The target is maltose O-acetyltransferase from Sharpea.

Target sequence: MTEKEKMLKGEVYQPWNEELIDERDDCTTALIAYNSTSPRDRAYLDEKIKSLIHASGELMIEQPFQCVYGYNIEVGYNFYAKKNLSIEDTNKVIIGNQVTIGANVTILTSITPYNEQDRSLGYERSMPVFIHDHVYIGGGSVICPNVRINQGAYIIPGSVVTNDIPPYVIAGGNPCKIIRAIEAKDVRRNEK

Starting binder sequence: MEERIKEFLEEAEELREDFSEDDGGDYDIDIHEEPFDNLLVVFAVLVTEDDNIVAISLLIPLN

Predicted starting complex, target first:
């Protein structure tokens, strides 16, 4: 089994493999182009980001944007991410439709071993992240590996999400916990 | 439990009426229940044919 196959299966793998290094260098090169281009050049930016990640429709990813491989990222339609999104996509990061991400959010898939000898030898594991439709992730949040954030969940800014989150709850903190339901008062546009 | 759900559904219907009146739309409600650990999440999604508009939820402890 190749190191890339091990990575994608969540097995212990070596990131300092020639194929994986080349792919990371390709992604970094594409991101340098993306991040150095004027935001007024929307046609170029849209084409560039869609050549790097898998997108189902319209999206807006504000600059700067960082990822590791690109090809492990899928986003649904109407994806909106504010500035400085960083996705460590050493495994699948699957994002549904109409997801909104606040500024300075980090999504992690890599797991560094507790065993210090394995760390010194460069071994890692990678587990996927799933973010379902209509999720909001507040700015400054960290999404940890092997997490599923279910439909419509509202993640308060500055959260560290270490476990699965159920649908349509308000959750937050470090570690992220369910705080409460989404109530009628929360969704009304105007006070009446 | 069943009384809390009944009250929630009434609140969801009021919300549907308010949004329909404010927007001039014709919204429906989809009701869902999802167990998660020791919690039951009940959520009502206001929808049109094409879109989800908003949702509210109710958290019911299990056991």

All structures and effects on binding are computed predictions, not measurements.

The first variant combines L15N, F36Y, L39Q and L58F. Binder Leu15 packs on target Val187 and Arg188, and binder Phe36 on target Asp164, Ile165 and Pro166. Binder Leu39 and Leu58 only graze target Ile178 and Ala181. Predicted affinity is greatly diminished versus the parent sequence, which is kept. No reliable pose emerges, though making two leucines polar plausibly costs hydrophobic packing.

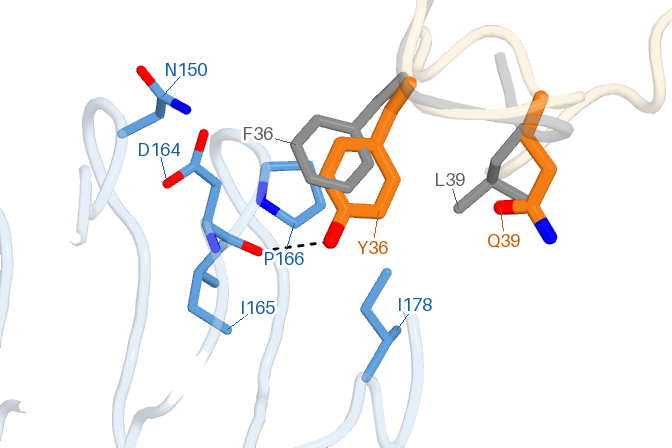
F36Y and L39Q near target Asp164, Pro166 and Ile178, with old side chains gray, new ones orange and target residues blue. Throughout, dashed lines are the polar contacts of just the one model drawn; the text goes by what most predictions agree on, which may be fewer bonds.

Next come L15I, F36Y, N52H and L59F. Binder Asn52, in a loop, has no steady partner, while binder Leu59 rests on target Arg180 and Ala181. Against the parent sequence, predicted binding is weaker, and the mutations are dropped. Tyr36 hydrogen-bonds to the target's Asp164 backbone, and Phe59 adds target Val169 and Ile178. However, Ile15 loses target Arg188, as does binder Asp18, which may outweigh those gains.

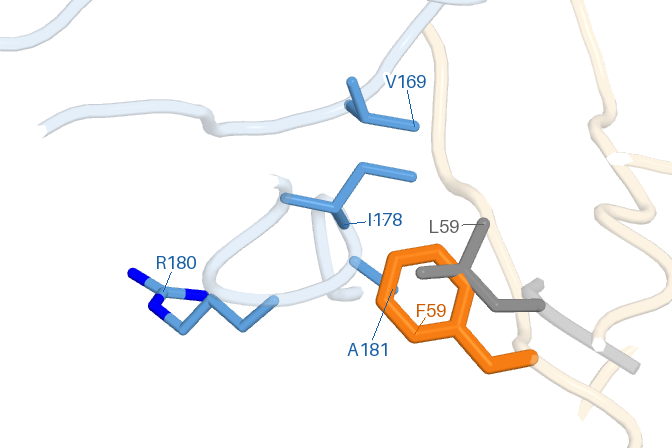
L59F beside target Val169, Ile178, Arg180 and Ala181.

F43M, N52L and L58F follow. Binder Phe43, on the second strand, lies against target Pro167 and Tyr168. In the prediction, this variant strongly disfavors complex formation and is discarded. Met43 keeps both partners, Leu52 finds none and Phe58 adds nothing, while salt bridges to target Arg188 and Lys192 disappear. Flexible methionine may cover the two target rings less well than an aromatic side chain.

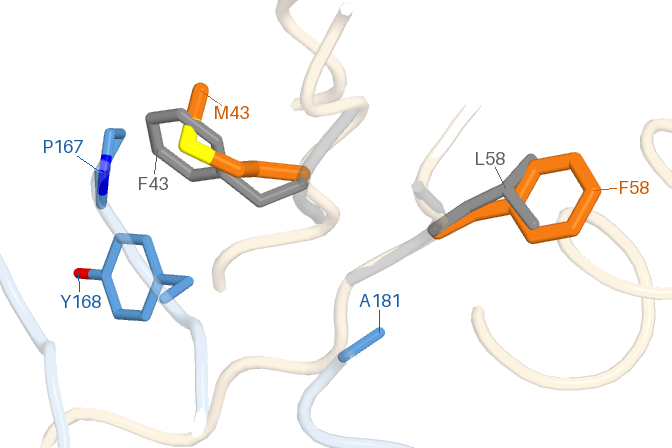
F43M and L58F with target Pro167, Tyr168 and Ala181.

The next variant carries D18E, F19Y, I53Q and A55G. On the binder's helix, Asp18 pairs with target Arg188, and Phe19 packs on target Val187 and Arg188. On its third strand, Ile53 has no steady contact and Ala55 touches target Tyr168. Our model estimates that the set boosts binding, so it becomes the parent sequence.

The longer Glu18 both pairs with and packs on target Arg188, which also gains a salt bridge from binder Glu14. Tyr19 hydrogen-bonds to the target's Val187 backbone and packs on its Arg189. Gln53 hydrogen-bonds to target His134 and Tyr168, while Gly55 makes little contact. The added polar bonds probably help, though no mutation is isolated.

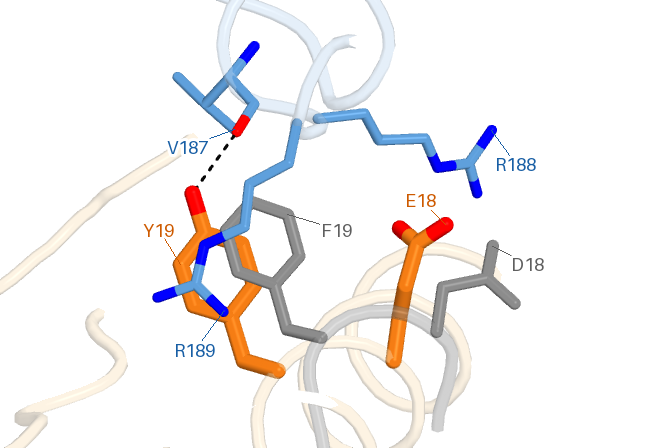
F19Y and D18E facing target Val187, Arg188 and Arg189.

F43W, N52L and Q53I now enlarge the ring over target Pro167 and Tyr168, replace an asparagine that has come to hydrogen-bond with target Gln98, and undo the new glutamine. Predicted affinity improves over the parent sequence, and all three are carried forward. Trp43 keeps both partners, probably covering more of them. Leu52 packs on target His134 and Gln151 and forms a backbone hydrogen bond with His134. Ile53 has no steady contact, so the glutamine's bonds appear dispensable. Leu52 made no contact alongside Met43, suggesting that its value depends on context.

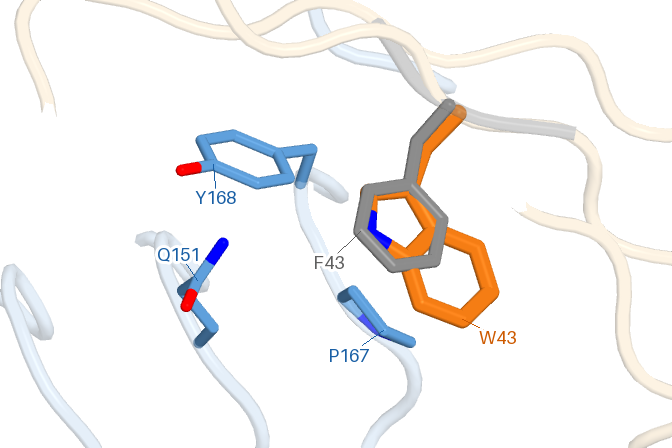
F43W with target Gln151, Pro167 and Tyr168.

W43P, L52E and S57A alter those two packing residues and binder Ser57, which packs on target Tyr168 and hydrogen-bonds to the backbones of target Tyr168 and Ile182. Compared with the parent sequence, predicted binding is far weaker, and the variant is rejected. It has no dependable pose. Proline probably disrupts the strand while removing its aromatic surface, and alanine lacks serine's hydroxyl.

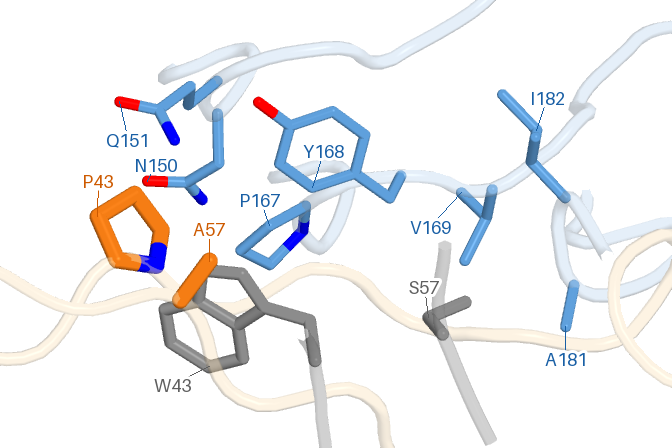
S57A and W43P, overlaid on the parent pose, near target Pro167, Tyr168 and Ile182.

E14D, Y19W and L58F change the binder glutamate paired with target Arg188, the tyrosine bonded to target Val187 and the leucine skimming target Ala181. The combination is predicted to disfavor complex formation and is set aside. Asp14 loses the salt bridge, probably because it is too short. Trp19 still packs on target Arg189 but loses the hydrogen bond, and Phe58 again adds nothing.

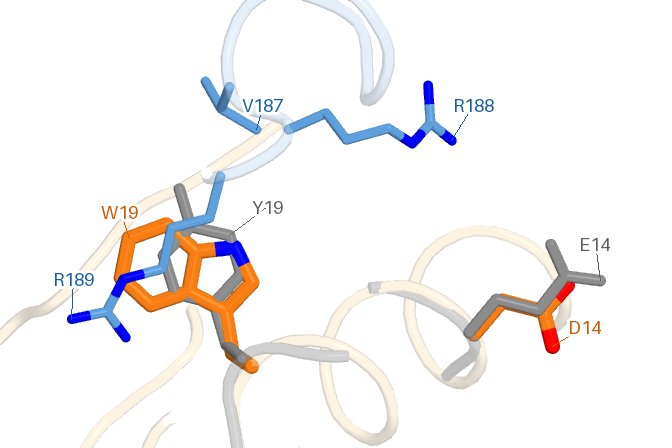
Y19W and E14D near target Val187, Arg188 and Arg189.

E11K, L15A and Y19F all fall on the binder's helix, where Glu11 brushes target Arg188, and Leu15 and Tyr19 engage target Val187. Our model estimates diminished binding, so the parent sequence stays. Lys11 only grazes target Ala184, Ala15 loses contact and Phe19 scarcely reaches target Val187. Both the leucine's bulk and the tyrosine's hydroxyl may help seat the helix.

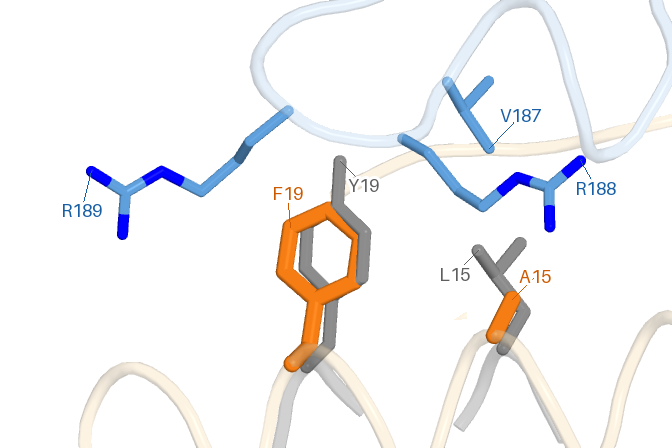
Y19F and L15A near target Val187, Arg188 and Arg189.

Next are V41W, D51K, I56L and L59V. Binder Val41 packs on target Pro166, and binder Asp51 hydrogen-bonds to target Tyr77. Binder Ile56 covers target Ile182, Glu183 and Ala184, and binder Leu59 covers target Val169, Arg180 and Ala181. Predicted affinity falls far below that of the parent sequence, which is retained. Trp41 reaches target Val169, but binder Phe36 loses its packing, perhaps crowded out. Lys51 loses its hydrogen bond, Leu56 loses target Ile182, and the shorter Val59 has no steady contact.

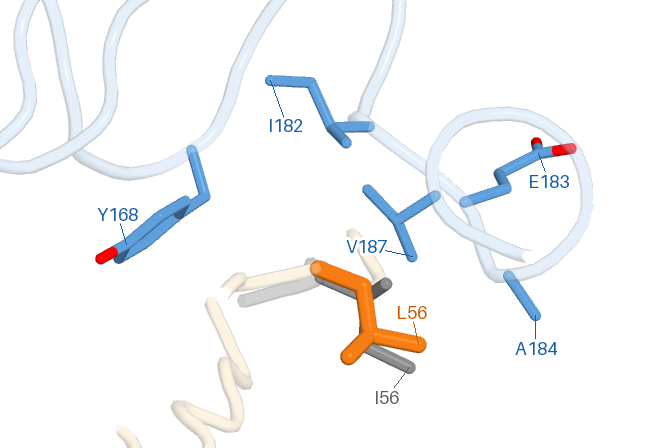
I56L beside target Ile182, Glu183 and Ala184.

L15F, D22E, V41F and L59A revisit three packing positions and lengthen binder Asp22, now paired with target Arg189. Predicted binding is much weaker than for the parent sequence, and nothing is kept. Phe15 and Phe41 add target Ala184 and Val169, respectively. Yet Glu22 loses its salt bridge, binder Tyr19 loses both partners and Ala59 hardly reaches target Ala181. Added bulk apparently cannot offset these losses.

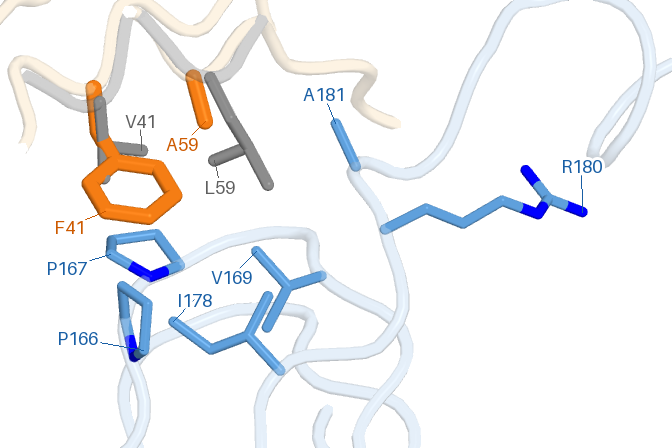
V41F and L59A near target Pro166, Val169, Arg180 and Ala181.

D22E returns with D28R, L52N and G55A. Binder Asp28 has no steady contact, Leu52 holds target His134 and Gln151, and Gly55 sits lightly by target Tyr168. The variant is predicted to disfavor complex formation and is dropped. Glu22 keeps the salt bridge this time and hydrogen-bonds to target Asn190, while Ala55 packs on target Tyr168. Neither Arg28 nor Asn52 finds a partner, making lost loop packing a plausible cause.

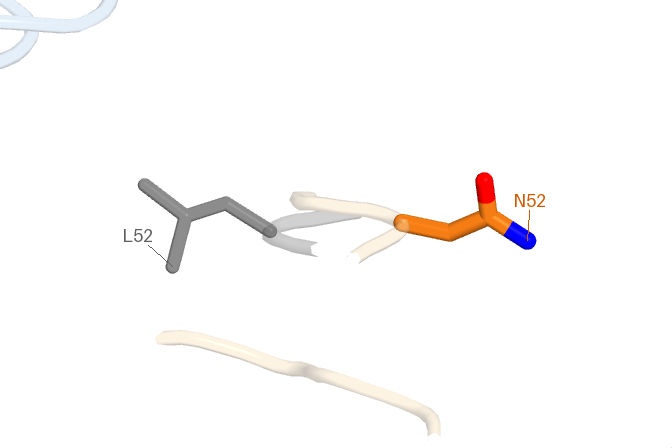
L52N, with the parent binder overlaid on the new pose and no target residue close enough to draw.

Y19E, F36A, G55K and L59F form the next variant. Binder Phe36 now packs on target Asn150, Pro166 and Pro167, while the other three sit along target residues from Tyr168 to Arg189. Our model estimates sharply diminished binding, and the parent sequence stands. No convincing pose is found. Removing two aromatic rings and putting lysine in glycine's small space could each contribute.

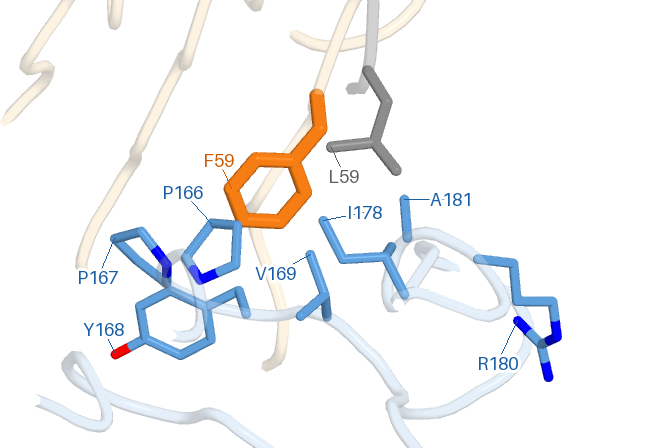
L59F, overlaid on the parent pose, near target Val169, Ile178, Arg180 and Ala181.

T48N, D51G and L52E all lie in one binder loop. Thr48 has no steady partner, Asp51 bonds to target Tyr77, and Leu52 packs on target His134 and Gln151. Predicted affinity is greatly diminished versus the parent sequence, so the variant is discarded. Its pose is uncertain, but losing both loop anchors is a plausible explanation, and Glu52 might also be repelled by target Asp133.

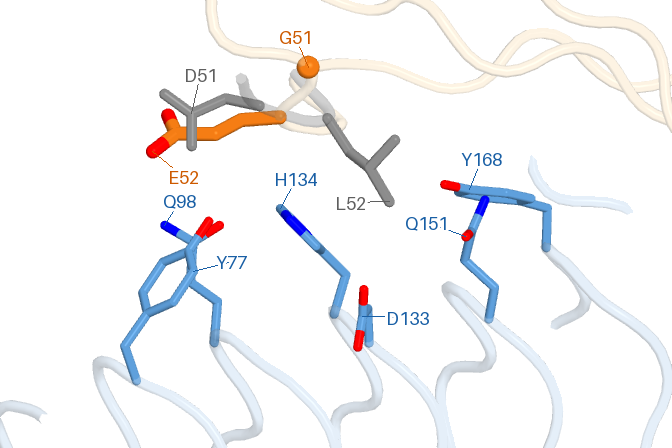
L52E and D51G, overlaid on the parent pose, near target Tyr77, Asp133, His134 and Gln151.

Y19N, D22V and D50G replace two binder partners of target Arg189 and a loop aspartate that grazes target Tyr77. Against the parent sequence, predicted binding is far weaker, and none is kept. Asn19 hydrogen-bonds to target Arg189, but the ring packing and the bond to target Val187 are gone. Val22 cannot form a salt bridge, and Gly50 makes no steady contact. One new hydrogen bond seems poor compensation.

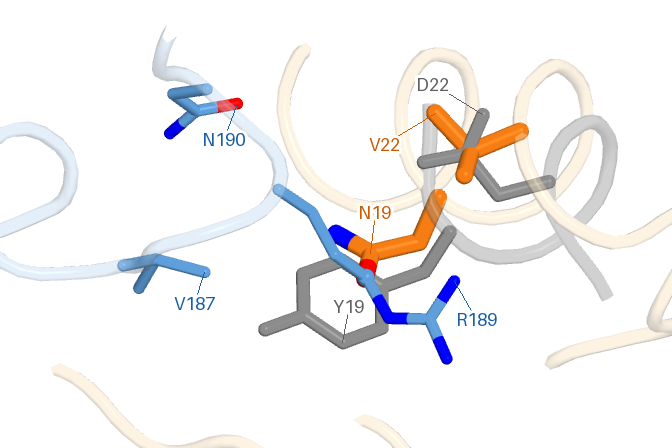
Y19N and D22V near target Val187, Arg189 and Asn190.

E11L, E18K, F36M and L52F change two binder glutamates near target Arg188, the ring on the target's proline pair and the leucine on target His134. This set is predicted to strongly disfavor complex formation and is rejected. Lys18 replaces a salt bridge with a probably repulsive charge. Met36 retains only target Pro166, and neither Leu11 nor Phe52 makes steady contact, so hydrophobicity alone seems insufficient in the loop.

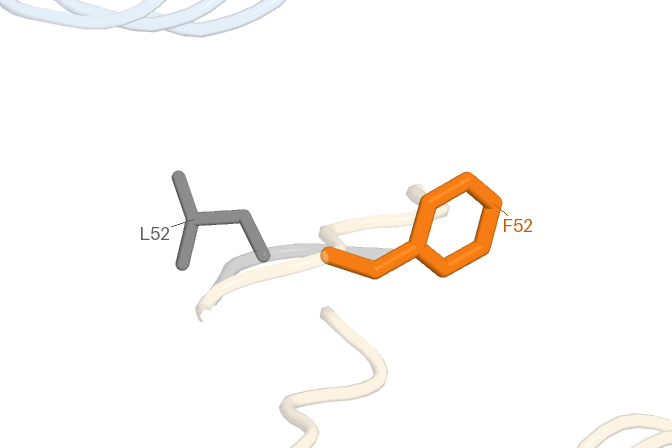
L52F, with the parent binder overlaid on the new pose and no target residue near enough to draw.

Y19F, V45T, L52V and G55P revisit three positions and alter binder Val45, which packs on target Tyr168. Our model estimates a large loss of binding, leaving the parent sequence in place. Thr45 and Pro55 both pack on target Tyr168, but Phe19 lacks the hydrogen bond and Val52 loses contact. Proline may also distort the third strand.

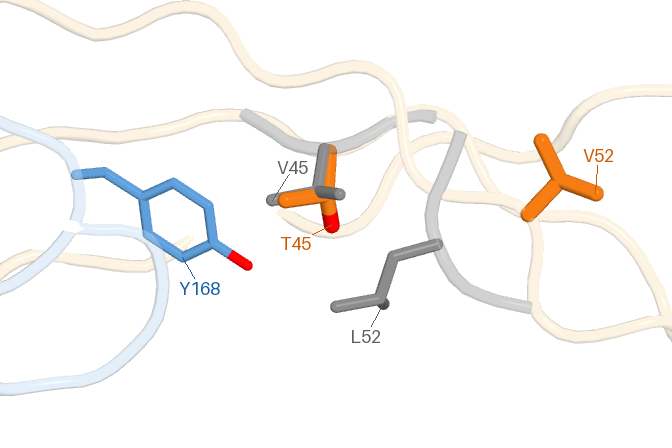
L52V and V45T near target Tyr168, with the parent binder overlaid on the new pose.

Y19M, D23V, V45M and S57W replace binder Tyr19 and Asp23, which respectively pack on and pair with target Arg189, and binder Val45 and Ser57, which flank target Tyr168. Predicted affinity is greatly diminished, and the parent sequence is kept. No trustworthy pose results. Tryptophan is probably too large where serine approaches the target's backbone, and the helix loses two polar anchors.

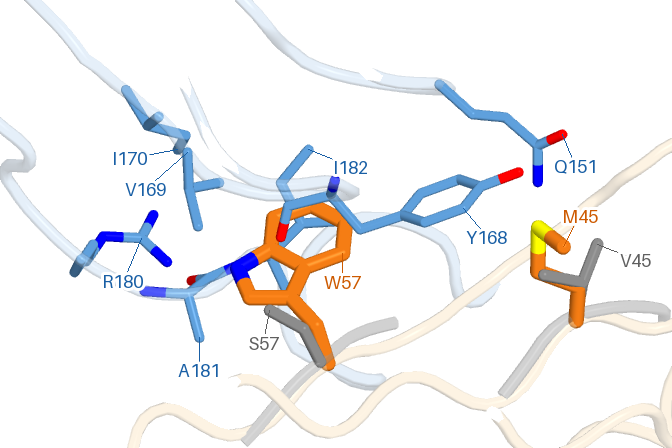
S57W and V45M, overlaid on the parent pose, near target Tyr168, Ala181 and Ile182.

The best design is the fifth variant, which differs from the start by D18E, F19Y, F43W, N52L and A55G. It has a confidently modelled interface and better predicted binding than the start.

Final sequence: MEERIKEFLEEAEELREEYSEDDGGDYDIDIHEEPFDNLLVVWAVLVTEDDLIVGISLLIPLN

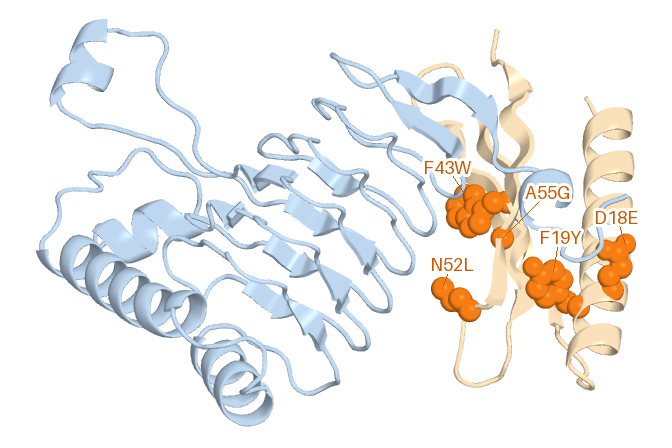
The final complex, with the target pale blue, the binder pale orange and side chains that differ from the start as orange spheres.

Because mutations always came in groups, individual preferences remain inferences. On the binder's helix, the predictions favor Glu14 and Glu18 for target Arg188, and Asp22 and Asp23 for target Arg189. Target Val187 appears to suit packing from binder Leu15 and a backbone hydrogen bond from binder Tyr19.

On the strands, they favor aromatic Phe36 and Trp43, with compact Val41 and Val45, over target Pro166, Pro167 and Tyr168. Binder Ser57 supplies hydrogen bonds to the target's backbone, while binder Ile56 and Leu59 provide aliphatic cover for target Arg180 through Ala184. In the loop, they favor Asp51 for target Tyr77 and Leu52 for target His134 and Gln151.

The predictions argue against removing or reversing the helix's negative charges, losing the Tyr19 hydroxyl, replacing Leu52, shortening Leu59, putting proline in a strand, or adding bulk at binder positions 41, 57 and 58.